Student: The target is molybdopterin oxidoreductase, possibly just one domain: MLEKALEVICIRCPKGCRIKIEKKGENIKIEGYECPLGKTYAEEEITNPKRVVTSTVRILGAIHPRLPVRTLYPIPKYKIKDVINALRGIVIEAPVRKGQIIIDNVCGTGVPIIAERDMERVKE

The starting antibody Fv, numbered sequentially along VH and along VL: VH: EVQLVQSGAEVKKPGASVKVSCEASGYNITEHPINWVRQATGQGPEWMGWMHFEFDVPGYAQKFQGRVTLTGDTSISTAYMELSSLRSEDTAVYYCARGNSYDDDDSPAILDLWGRGTLVTVSS VL: DIVMTQSPSILSASVGDRVTITCRASQTIGFNLAWYQQKPAEAPKLLIYKAFFLQSGVPSRFSGSGSGTEFTLTISSLQPDDFGIYYCQQTFSVPYNFGQGTKVEIK

Backbone model:
Amino acid sequence: MLEKALEVICIRCPKGCRIKIEKKGENIKIEGYECPLGKTYAEEEITNPKRVVTSTVRILGAIHPRLPVRTLYPIPKYKIKDVINALRGIVIEAPVRKGQIIIDNVCGTGVPIIAERDMERVKE
Amino acid sequence: EVQLVQSGAEVKKPGASVKVSCEASGYNITEHPINWVRQATGQGPEWMGWMHFEFDVPGYAQKFQGRVTLTGDTSISTAYMELSSLRSEDTAVYYCARGNSYDDDDSPAILDLWGRGTLVTVSS
Amino acid sequence: DIVMTQSPSILSASVGDRVTITCRASQTIGFNLAWYQQKPAEAPKLLIYKAFFLQSGVPSRFSGSGSGTEFTLTISSLQPDDFGIYYCQQTFSVPYNFGQGTKVEIK
């Protein structure tokens, strides 16, 4: 029985390699790339291109100056840099609670950024 | 033995609210999101939202924002969908459906386990 | 919102036929597409996820292909149990929209 085959043209470098992707049972075979970028490109086209993004934001009034945050669900990999940039310059006030929404619908993904932990307000 | 058991059919008047329950059995509800999908007669399914039980965070399709409330009680392995300000256009079968495990880096809306559905009829 | 368009709307076929259903996305979704089968008075049943991975318990006559914006579901030899309505769903971003369906009926 013939295995399914897919071809992609790598856009990561000027060579424009034709990359053949074959599924042989549960194994995936990638051919035709001339550099590691071509292999990585093909793997990204056929695997899950989404990631949970973790980072920190500035918090005022807490014992620590940075609050750990994350996306609630994985988001498209190509949006990771936009999400990191959206977090730059965010400043929040203690207290916060685990799961508290920091940014709703970050970068148009429909996924919020949430606090990973509680952080209490400290008295001066 | 792995299943989602939904509450029974409802008949409502315009302007009322309805709350549908969805009890998970045979798996740990805290490891998967529950999605809600409705389907009017002769129409395709319509995704409404998800409930993330680990962080206790719902998410909604923009169309339903403000009218739908998704909640859960993990102590009894049950998710709830409440739809308010009902209109005749809300007459549909409402499904709960399990999404991918949080351990996967895939979309929460690949729905591998469905309840049997709850018919909600809105008539004057 | 990403719009999912299926074709044909209705497909008449005989047992043993090879059938192909097409689903198109209004923007690229990579491989983030699922296929479902729905029989009368039942919930949808997942067939294919991530464009071409067969869900456990689904017969091997079902296969999926495509990427980006154009996807197909193929049934290699149609069986009596396969008549029903088929839906695609993009699983790329909120809202996770479904197509309007393709009915496969007896010719």

Tutor: All structures and effects here are a model's predictions, unverified by experiment.

Student: With D to A at VH position 105 and F to W at VL position 52, would binding get stronger?

Tutor: No, predicted binding stays about the same, so neither is kept. In CDR-H3, A105 gives up a salt bridge to target R51 and a backbone hydrogen bond to N48. In CDR-L2, the larger W52 rests against target K23 and I28, and the pose shifts. Loss and gain may cancel.

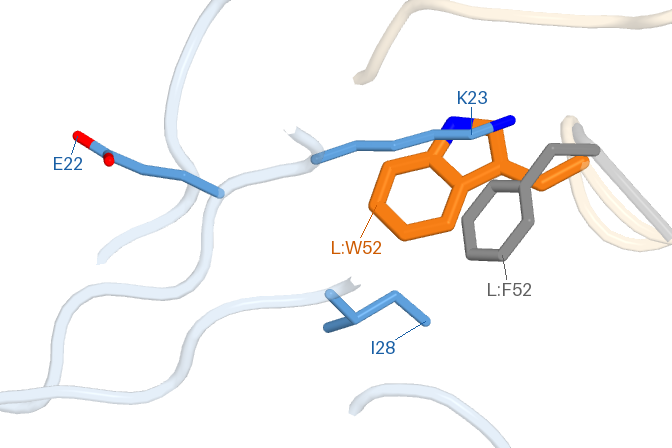
VL F to W at position 52 near target K23 and I28, with the old side chain gray, the new orange and the target blue. Each close-up shows one of several predicted models, with close polar atoms joined by dashes; the description keeps to bonds found in a majority of the models.

Student: With F to H at VH position 55, is binding tightened or loosened?

Tutor: Greatly loosened, the model suggests. F55 in CDR-H2 lies against target R70, L72, K98, G99 and I114. Histidine leaves the pose uncertain, probably being too polar for this largely greasy patch.

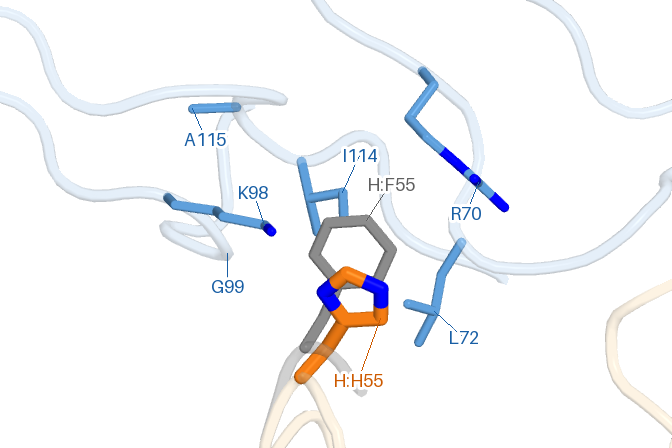
VH F to H at position 55 near target R70, L72 and I114.

Student: Do H to S at VH position 52 and Y to F at VL position 96 cost us anything?

Tutor: Yes, predicted binding drops, with no reliable pose. H52 in CDR-H2 leans on target L72 and Y73, which serine may be too short to reach. But Y96 in CDR-L3, grazing target K50, could also matter.

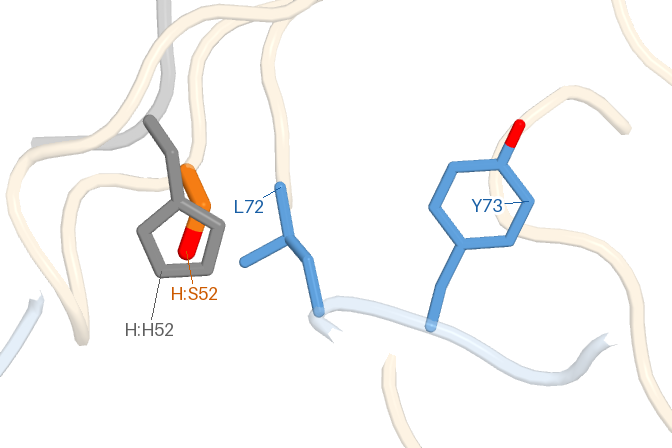
VH H to S at position 52 near target L72 and Y73.

Student: Claim: T to L at VL position 28 with F to L at VL position 31 beats the running best. Agree?

Tutor: Agree, it is predicted to bind better and becomes the running best. Both sit in CDR-L1. Position 28 has no lasting contact either way, while L31 keeps target I46 but loses L6 and E45. These contacts don't explain the gain.

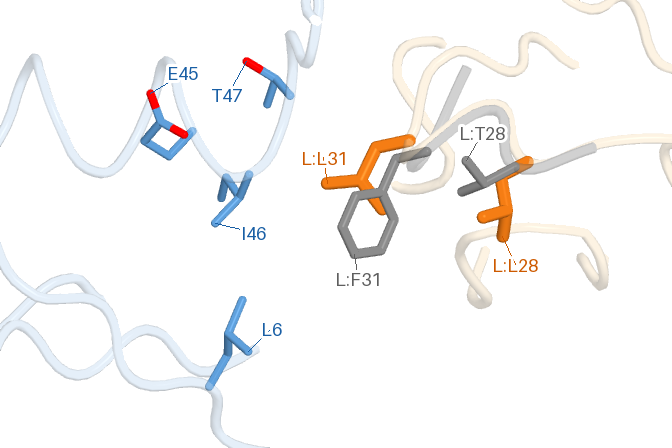
VL T to L at position 28 and F to L at position 31, with target L6, E45 and I46.

Student: Would L to F at VL position 31 with V to G at VL position 94 strengthen binding?

Tutor: No, it is expected to weaken sharply, and the pose becomes unclear. L31 meets target I46, and V94 in CDR-L3 covers target G110. The starting design accommodates F31, so I suspect the glycine, though the changes aren't separated.

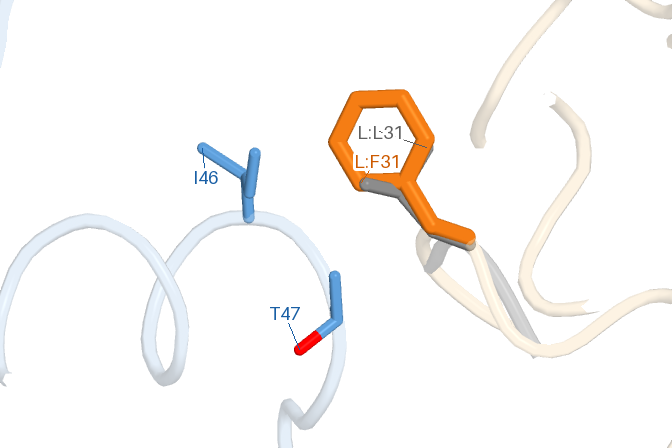
VL L to F at position 31 near target I46 and T47.

Student: Does V to A at VL position 94 tighten or loosen it?

Tutor: It loosens, by the look of the model. Alanine hardly reaches target G110. The binder shifts, and VL S63 meets target K4, but VL T91 loses its backbone hydrogen bond to target K50 and VL F92 leaves target P76. Valine's bulk probably steadies CDR-L3.

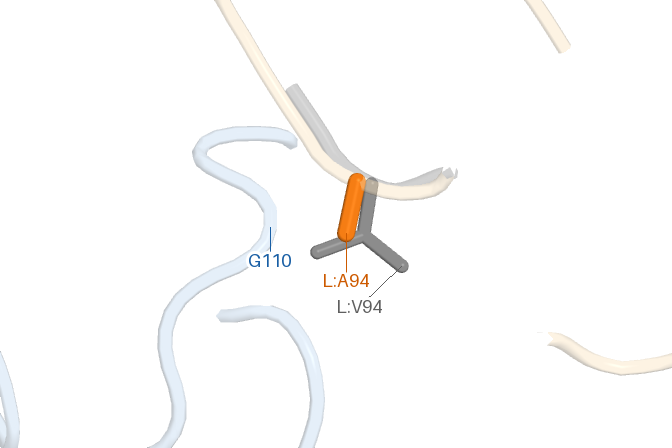
VL V to A at position 94 near target G110.

Student: Is there a cost to F to W at VH position 55 with N to G at VL position 32?

Tutor: Yes, modelled binding falls, without a dependable pose. Tryptophan may crowd the patch around target L72 and I114, while glycine removes the CDR-L1 side chain that hydrogen-bonds to target K50. Either could be responsible.

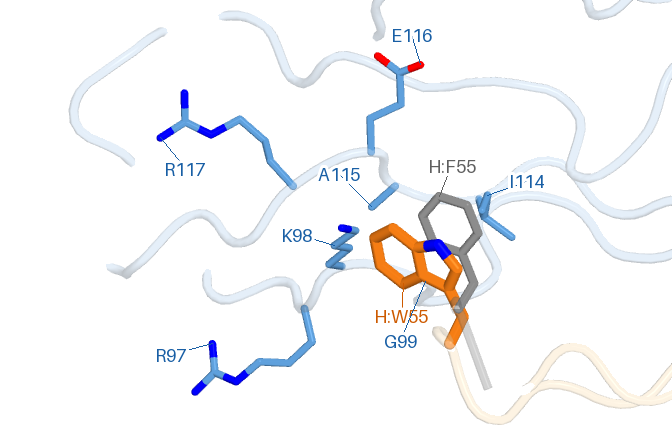
VH F to W at position 55 near target K98, G99 and I114.

Student: Claim: I to N at VL position 29 makes a better binder. Agree?

Tutor: Disagree; it is predicted to be about equal and isn't kept. Neither side chain at this CDR-L1 position holds a contact with the target, which may be why polarity matters little.

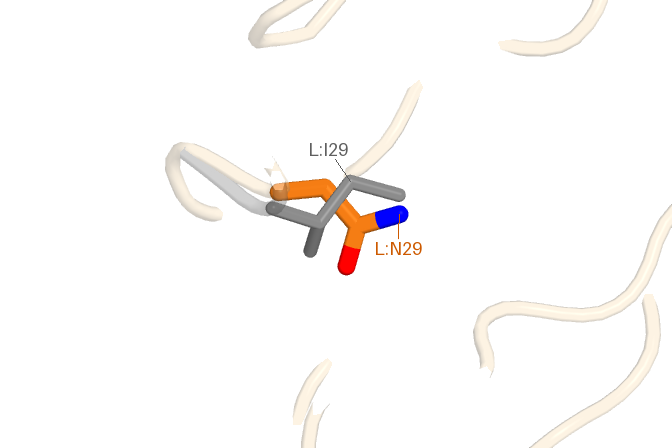
VL I to N at position 29, with no target residue close enough to show.

Student: Would P to V at VH position 33 make binding stronger?

Tutor: No, the model has it weakening instead. In CDR-H1, valine presses on target Y73, which proline only brushes, but the pose moves and VH W50 loses target L72. A closer contact here seems to unseat a neighbor.

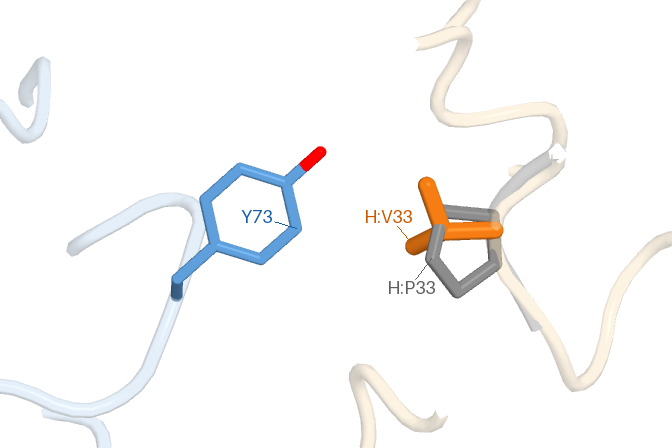
VH P to V at position 33 near target Y73.

Student: With D to P at VH position 106 and F to Y at VL position 92, is it tighter or looser?

Tutor: Much looser in the prediction, with no settled pose. Proline removes a CDR-H3 salt bridge to target K50. Tyrosine adds a hydroxyl where F92 in CDR-L3 nestles against target P49, K50 and P76. Both may disturb the grip on that lysine.

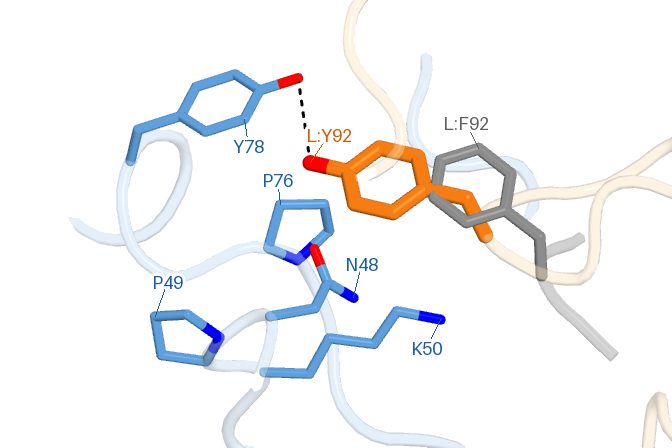
VL F to Y at position 92 near target P49, K50 and P76.

Student: Does D to A at VH position 106 cost anything?

Tutor: Yes, computed binding declines. The salt bridge to target K50 goes, and alanine makes no stable contact in its place. This single change suggests the negative charge is useful.

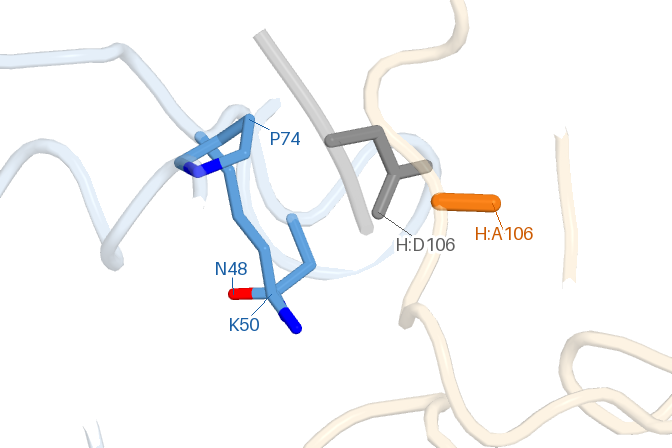
VH D to A at position 106 near target K50.

Student: Claim: W to V at VH position 50 improves on the running best. Agree?

Tutor: Agree, predicted binding improves, making this the running best. W50 in CDR-H2 lies against target L72 and Y73, whereas valine only skims Y73, and VL L31 loses target I46. The contacts offer no explanation.

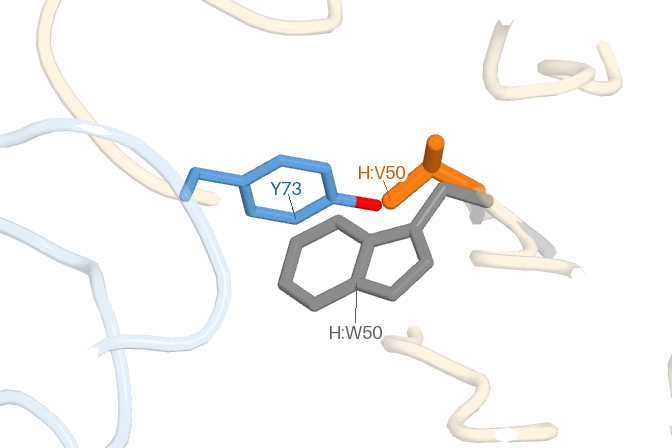
VH W to V at position 50 near target Y73.

Student: With F to Y at position 55 and D to P at position 106, both in VH, would binding strengthen?

Tutor: No, it is predicted to weaken. Y55 keeps the ring's contacts, adding target G99 and a hydrogen bond to R70. P106 rests on target K50, which D106 now only grazes. Burying a hydroxyl, losing the charge or stiffening the loop might outweigh those additions.

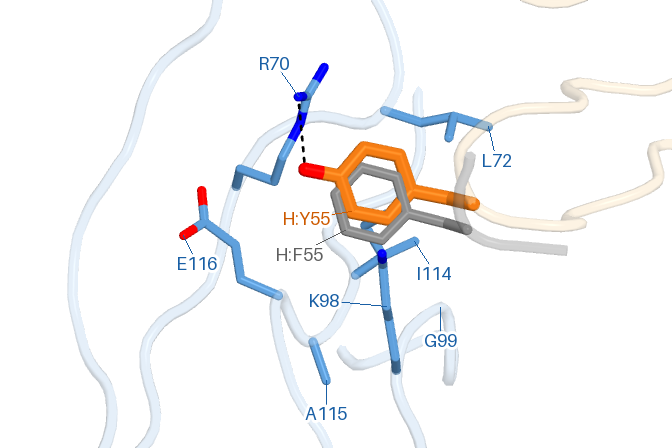
VH F to Y at position 55 near target R70, L72 and I114.

Student: Do D to R at position 106 and P to L at position 108, both in VH, tighten or loosen it?

Tutor: They loosen it greatly in the model, leaving no trustworthy pose. Arginine brings positive charge near target K50, and leucine replaces the rigid CDR-H3 proline lying on target Y73. Repulsion and altered loop shape are both plausible.

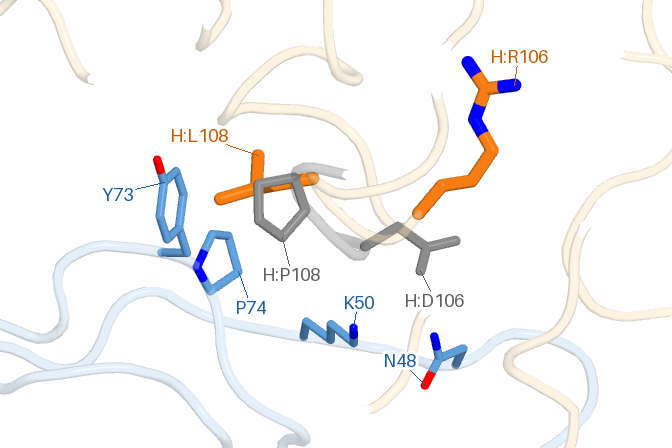
VH D to R at position 106 and P to L at position 108 near target K50 and Y73.

Student: Do we pay for D to T at position 105 with D to R at position 106, both in VH?

Tutor: Yes, much predicted binding is lost. T105 touches target K50 as aspartate does, but R106 finds no steady partner and the pose shifts. Trading two acids for a neutral and a basic residue probably suits that lysine poorly.

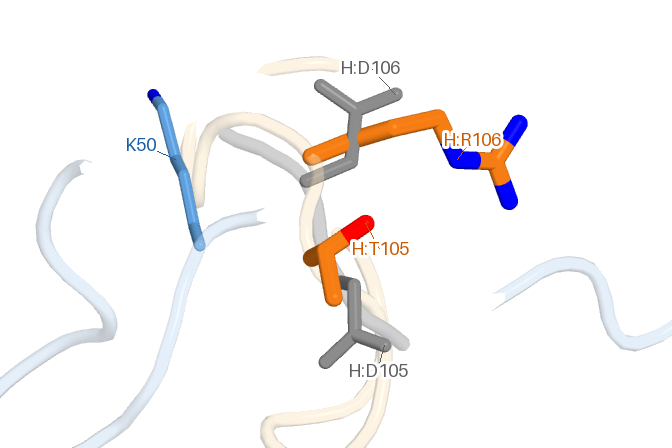
VH D to T at position 105 and D to R at position 106 near target K50.

Student: Claim: V to W at position 50 with H to D at position 52, both in VH, binds better. Agree?

Tutor: Agree, on the prediction, and it becomes the running best. W50 again covers target L72 and Y73. D52 keeps histidine's contacts with both and adds a hydrogen bond to Y73. As the pose shifts, VH V57 reaches target I101, VH S107 hydrogen-bonds to target K50, and VL L28 gains a backbone hydrogen bond to target N48. Only D52 distinguishes this from the earlier running best with W50, so aspartate appears to help.

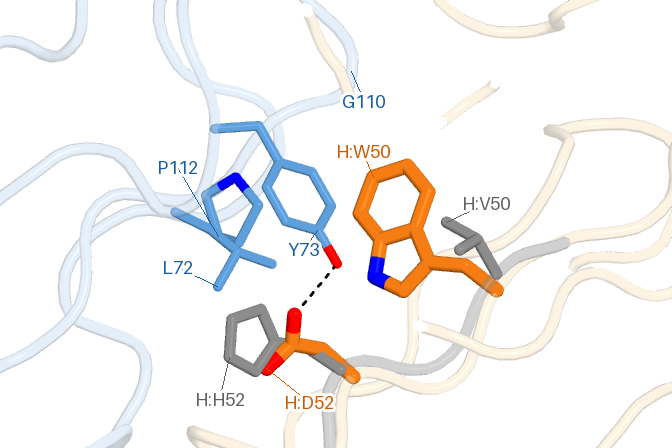
VH V to W at position 50 and H to D at position 52 near target L72 and Y73.

Student: Would P to Y at VH position 33 strengthen binding?

Tutor: No, it is expected to weaken severely, with no convincing pose. Proline just brushes target Y73, and a large ring probably crowds that spot, consistent with the valine result.

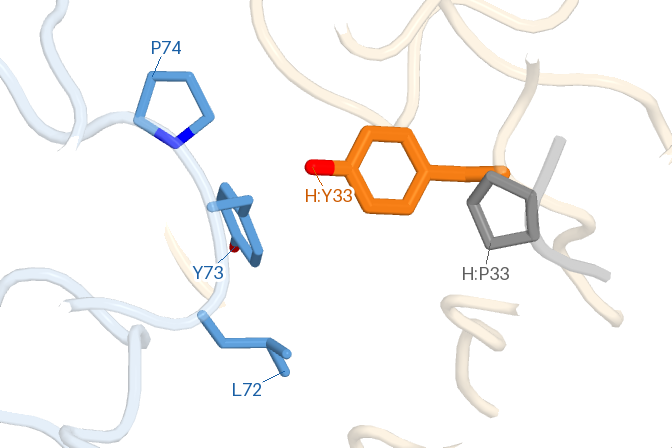
VH P to Y at position 33 near target L72, Y73 and P74.

Student: Which design is best overall?

Tutor: The one with H to D at VH position 52, T to L at VL position 28 and F to L at VL position 31. It is predicted to bind far better than the start, with moderate confidence in its interface: VH: EVQLVQSGAEVKKPGASVKVSCEASGYNITEHPINWVRQATGQGPEWMGWMDFEFDVPGYAQKFQGRVTLTGDTSISTAYMELSSLRSEDTAVYYCARGNSYDDDDSPAILDLWGRGTLVTVSS VL: DIVMTQSPSILSASVGDRVTITCRASQLIGLNLAWYQQKPAEAPKLLIYKAFFLQSGVPSRFSGSGSGTEFTLTISSLQPDDFGIYYCQQTFSVPYNFGQGTKVEIK

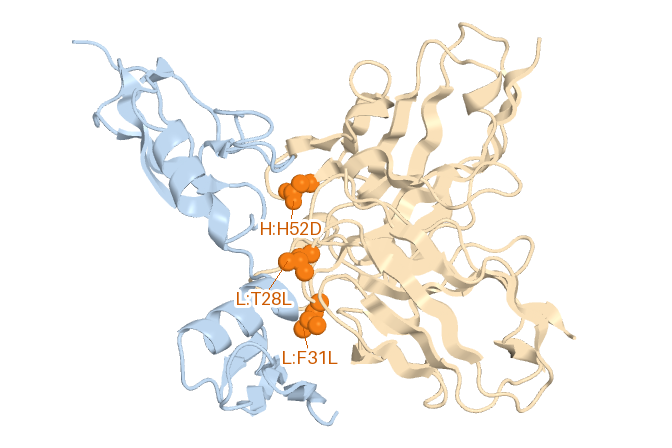
The final complex, with the target pale blue, the binder pale orange and changed side chains as orange spheres.

Student: What does this target want from a binder?

Tutor: Around target L72, Y73 and I114, the predictions favor phenylalanine at VH position 55, nonpolar V57, compact prolines at 33 and 108, and a hydrogen-bond acceptor such as aspartate at 52. VH position 50 takes tryptophan or valine.

Near target K50 and R51, they favor an acidic CDR-H3, especially VH D106, with VL T91 and F92 holding K50 through backbone hydrogen bonds. They also favor valine at VL position 94 over target G110, and the leucine pair at VL positions 28 and 31 along target I46 to N48.

They argue against histidine at VH position 55, extra bulk at VH position 33, shrinking VL position 94 and, though seen only in paired changes, positive charge at VH position 106.